Shaping a nanobody against a DUF86 protein

The target is a bacterial DUF86 domain-containing protein. Its site is a mostly helical surface where lysines and an arginine lie beside tyrosines and aliphatic side chains.

Target sequence: MTNLMLIEDKISSIKKYLKILERYKKLSRKEIEQNIDLRGAVERYLYLVTQATIDLAETIIAYKKFRKPTTYSENFDILKEETVISTDLTKNMIDMAGFRNIMTHDYDKLDYKKIYDVLKNKLTDIEKFVKSVSKYLSI

Starting nanobody: QVQLVESGGGLVQSGDSLRLSCTASGRSIRFLIMGWYRQAPGKRRELVADIFLGGVTLYADSVKGRFTISRDNTKDTVYLQMNSLKPEDTAVYYCNALDLETMDEYWGKGTQVTVSS

Every structure and every effect on binding described here comes from computation, not experiment. Numbering is sequential along each chain, and mutations are always in the nanobody.

What does D50R/L53W/G54P do to CDR2, where D50 forms a salt bridge with target R23, L53 grazes target D37 and L38, and G54 grazes target N35 and D37? The predicted loss is large, and no reliable pose emerges. An arginine facing target R23 would swap attraction for repulsion, though the other mutations may contribute.

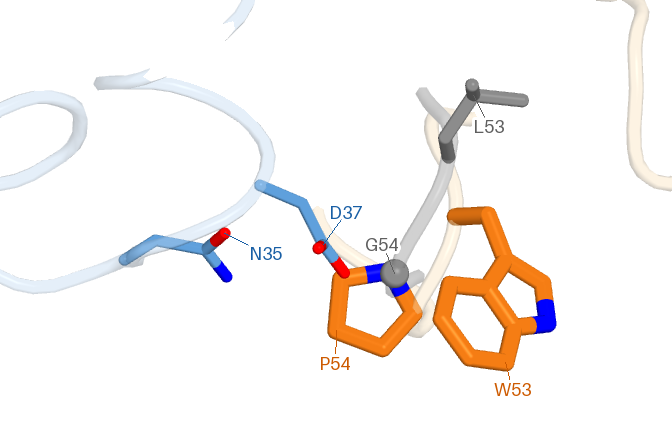
L53W/G54P is overlaid on the earlier pose near target N35 and D37, with old side chains gray, new ones orange and target residues blue. The close-ups each come from a single predicted structure, whose polar contacts are dashed; the description keeps to bonds found in a majority of the models.

How about D99E, which lengthens a CDR3 acid that has no stable target contact? Predicted affinity is lower. The glutamate finds no partner either, and binder I33 stops packing against target R23, suggesting an indirect effect.

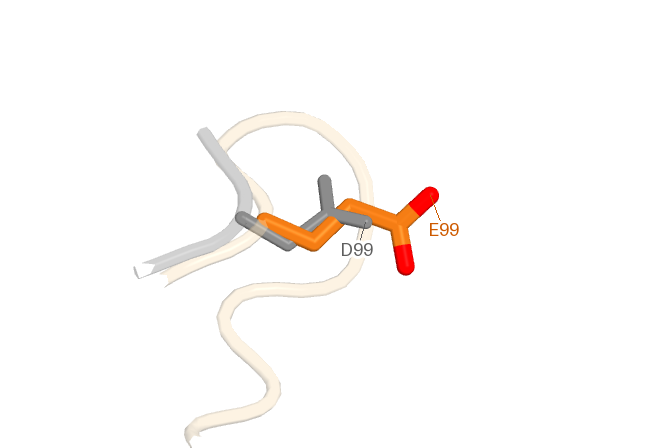
D99E is shown with no target residue close enough to draw.

What follows from I33L/V56A/M103G? In CDR1, I33 rests against target R23 and Y24; in CDR2, V56 meets target L38; and in CDR3, M103 lies across target K16, Y17 and I20. This variant is predicted to bind more tightly and becomes the current lead. L33 and A56 keep the same partners, while G103 only brushes the target. Binder L58 reaches target L27, and binder E101 gains a backbone hydrogen bond to target K16, although binder E105 loses its salt bridge to target R23. Glycine may let CDR3 settle differently, but no mutation can be credited alone.

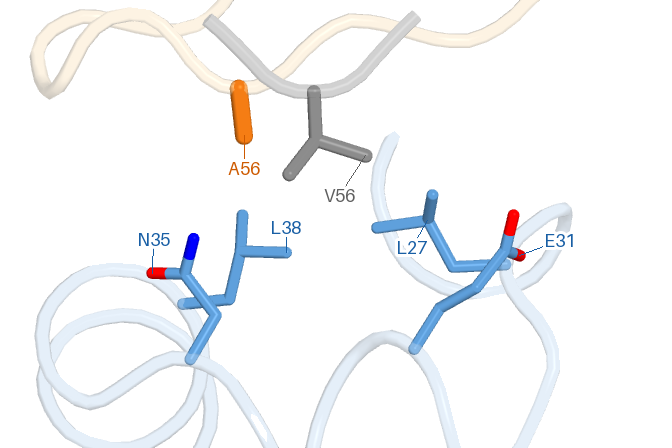
V56A appears with target L27, E31, N35 and L38.

Where does D50E/F52P/E105L take us? D50 pairs with target R23, CDR3's E105 pairs with target K19, and CDR2's F52 nestles among target R23, Y24, L27 and L38. The variant ranks far worse than the current lead and cannot be placed with confidence. Losing both an aromatic ring and a salt bridge is a plausible cause.

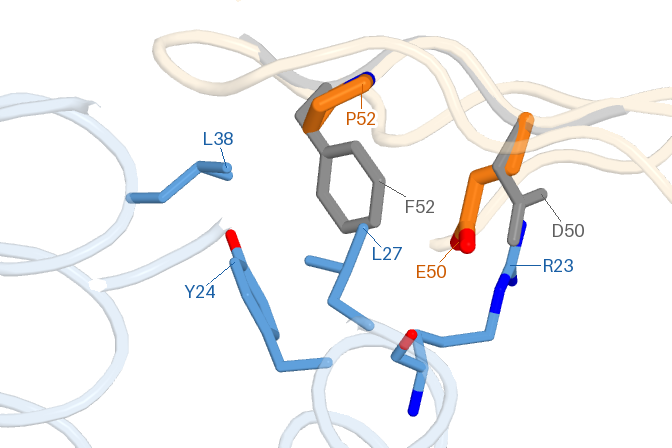
F52P/D50E is overlaid on the earlier pose beside target R23, Y24, L27 and L38.

What would you expect of F52Y/G54E/L98I/L100K? F52 sits in that same patch and G54 skims target D37. In CDR3, L98 touches target K19, I20 and R23, and L100 touches target I20. The result is a predicted gain, and all four mutations carry forward. Y52 hydrogen-bonds to the backbone of target R23, while I98 stays against target K19 and R23. E54 lies along target Y24, D37, L38 and A41, and K100 along target Y24 and Y45. Both hydrogen-bond to target Y24, and their backbones bond to target N35 and Y45 respectively. Binder D50 adds a salt bridge to target K26. Side chains that both pack and offer a polar tip probably suit this mixed surface, though their separate contributions are unknown.

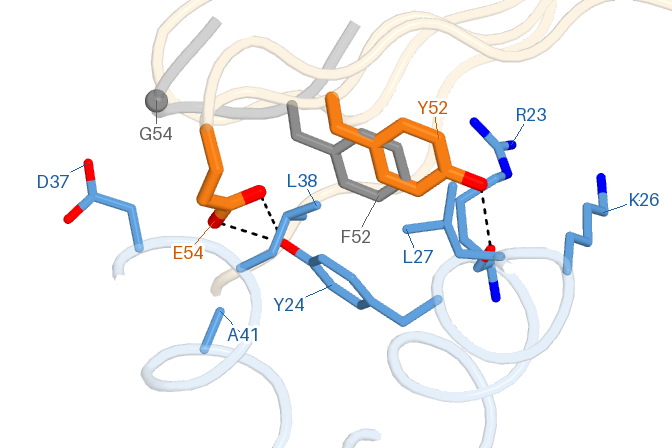
F52Y/G54E is shown among target R23, Y24, L27, D37, L38 and A41.

How does Y52W/T102N/G103A/E105A compare? Y52 contacts target R23, Y24 and L27; T102 and G103 lightly touch target K16; and E105 pairs with target K19. Predicted affinity is much lower, with no dependable pose. Tryptophan may be too bulky for the tyrosine's place, and alanine cannot keep the salt bridge.

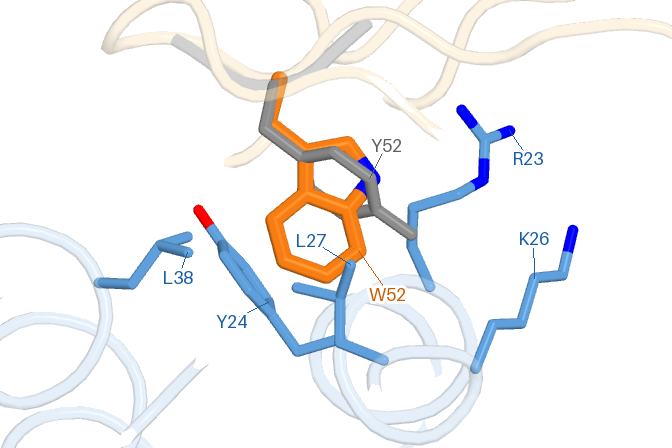
Y52W is overlaid on the earlier pose near target R23, Y24 and L27.

And D50P/N96S/I98M/K100M? D50, I98 and CDR3's N96 converge on target R23, the last through a hydrogen bond, while K100 bonds to target Y24 and Y45. This ranks far worse, and its placement is uncertain. Stripping several polar contacts at once probably matters, and proline may distort the strand.

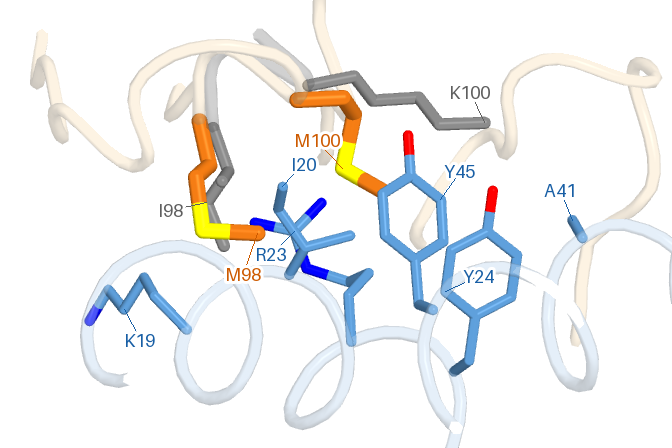
K100M/I98M is overlaid on the earlier pose by target K19, R23, Y24 and Y45.

What happens with L33I/N96S/I98Q, given that all three old residues touch target R23, L33 by both packing and a backbone hydrogen bond? A large predicted loss follows, without a trustworthy pose. Serine may be too short to reach the arginine, and glutamine may pack less well than isoleucine.

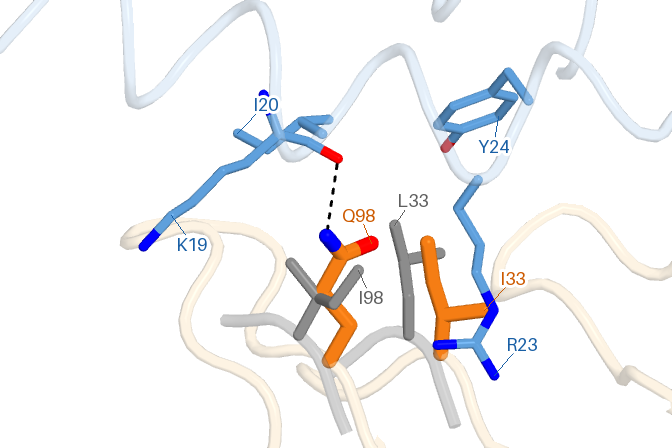
L33I/I98Q appears with target K19, I20, R23 and Y24.

What about Y52W/D99L/K100L/G103E? Y52 and K100 hydrogen-bond to target R23 and Y24 respectively, while D99 and G103 only graze target I20. The variant is predicted to bind far more weakly, and its pose is unresolved. Losing the polar tips of Y52 and K100 could contribute, as could a new charge at binder position 103.

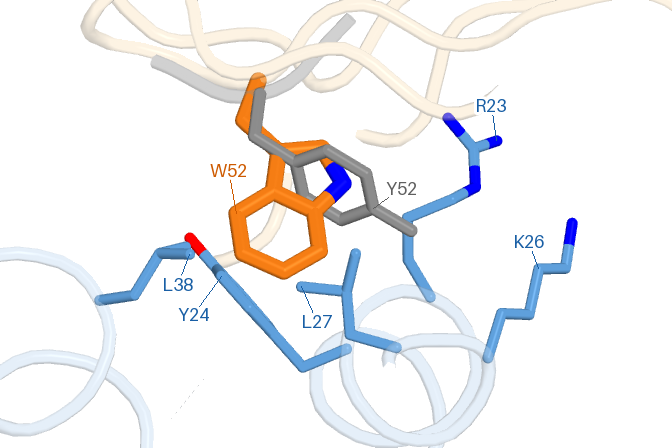
Y52W is overlaid on the earlier pose among target R23, Y24, K26, L27 and L38.

What does N96G do alone, replacing the amide that bonds to target R23? It ranks worse. G96 makes no lasting contact, and binder E105 loses its salt bridge to target K19, although binder G103 gains a backbone hydrogen bond there. The asparagine seems both to hold the arginine and to help position CDR3.

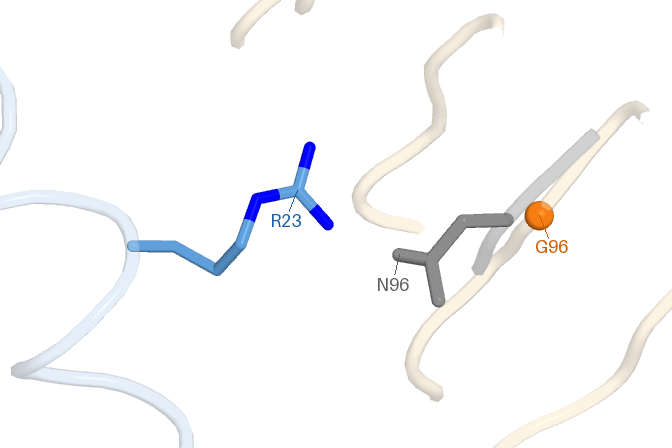
N96G is shown beside target R23.

How does L33I/E54V/I98W fare? L33 rests against target R23 and Y24, E54 hydrogen-bonds to target Y24 and N35, and I98 touches target K19 and R23. Predicted affinity is far lower, and no convincing pose is found. Valine cannot keep the side-chain bond to target Y24, and tryptophan may crowd a space that accepts leucine or isoleucine.

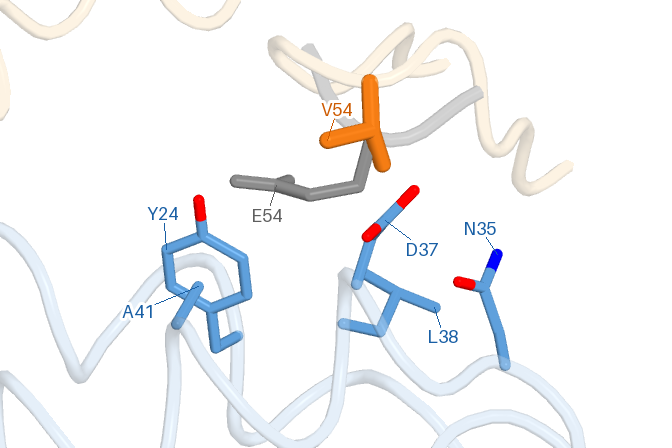
E54V is overlaid on the earlier pose near target Y24, N35, D37, L38 and A41.

And G103E alone, replacing a glycine that just brushes target K16, K19 and I20? The predicted loss is large. The nanobody shifts, E103 lands against target T71, and binder L33 no longer packs against target R23. Despite the nearby lysines, glutamate apparently does not suit this loop arrangement. Size alone may not explain it, since methionine fits here in the starting design.

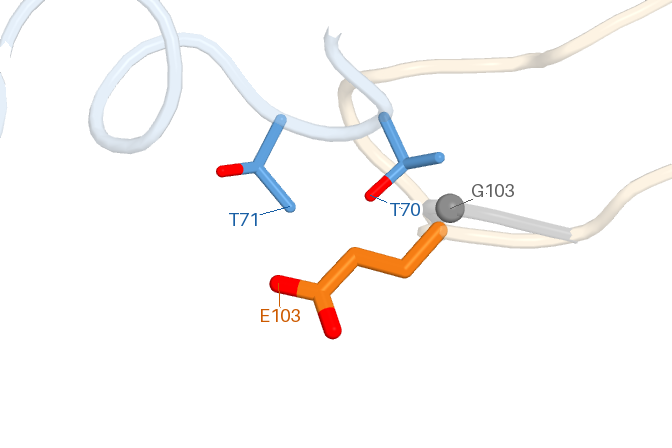
G103E appears near target T70 and T71, with the earlier binder overlaid on the variant's pose.

What comes of L53P, at a CDR2 position with no stable target contact? Predicted affinity is higher, making this the current lead. Proline finds no partner either, but binder L33 now reaches target I20, binder A56 meets target L27, and the backbone of binder M34 hydrogen-bonds to target R23. The rigid ring may favor a loop shape that seats the surrounding residues better.

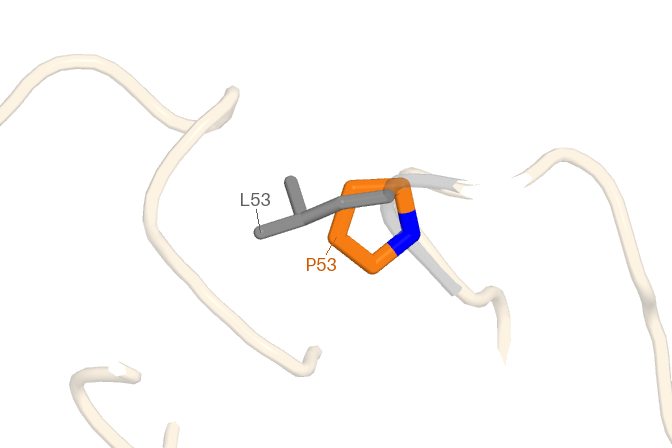
L53P is shown with no target residue near enough to draw.

Where does G35L/E54R/I98L/E105K land? CDR1's G35 skims target R23, E54 bonds to target Y24, and I98 and E105 both meet target K19, the latter through a salt bridge. It ranks far worse than the current lead, with no reliable placement. K105 would be expected to repel target K19, and the charge reversal at binder position 54 or the added bulk at 35 may also hurt.

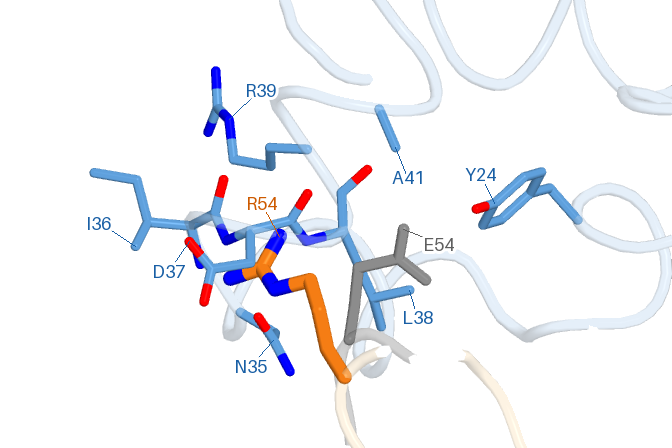
E54R is overlaid on the earlier pose among target Y24, N35, D37, L38 and R39.

What would you guess for L33F/E54G/K100P? L33 lies against target I20, R23 and Y24, while binder E54 and K100 both hydrogen-bond to that tyrosine. The variant is predicted to bind much more weakly, and its pose is uncertain. Neither glycine nor proline has a side chain that can keep those bonds, a likely cause, and phenylalanine may fit poorly.

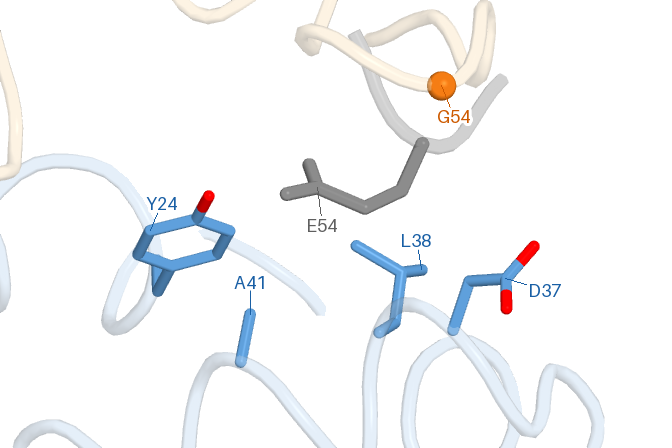
E54G is overlaid on the earlier pose beside target Y24, D37, L38 and A41.

The best design overall carries I33L/F52Y/L53P/G54E/V56A/L98I/L100K/M103G. Its predicted affinity is far higher than the starting nanobody's, and its interface is modelled with confidence.

Final nanobody: QVQLVESGGGLVQSGDSLRLSCTASGRSIRFLLMGWYRQAPGKRRELVADIYPEGATLYADSVKGRFTISRDNTKDTVYLQMNSLKPEDTAVYYCNAIDKETGDEYWGKGTQVTVSS

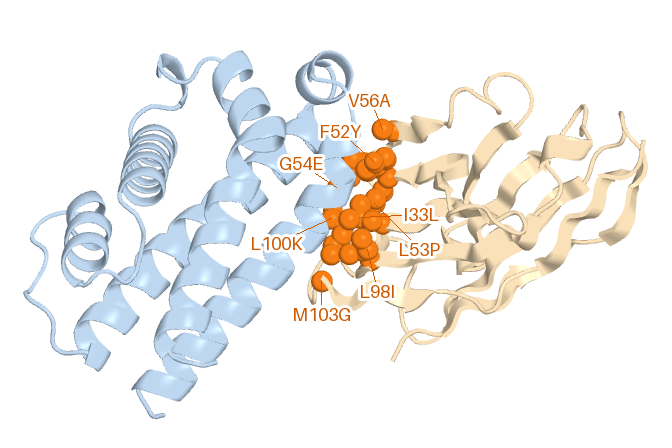
The final complex shows the target in pale blue and the nanobody in pale orange, with side chains that differ from the start as orange spheres.

So what does this target want? The predictions favor surrounding target R23 with an acid at binder position 50, asparagine at 96, tyrosine at 52 and medium-sized aliphatic side chains at 33 and 98. Around target Y24 they favor long side chains that both pack and hydrogen-bond, as binder E54 and K100 do. The target's K19 and K26 pair with binder acids E105 and D50, and proline at binder position 53 appears to help through loop shape.

The predictions disfavor D99E, N96G and G103E, each tried alone. Less certainly, because these changes come in combinations, they argue against reversing the charge at binder positions 50, 54 or 105, placing tryptophan at 52 or 98, or stripping the polar tips from 54 and 100.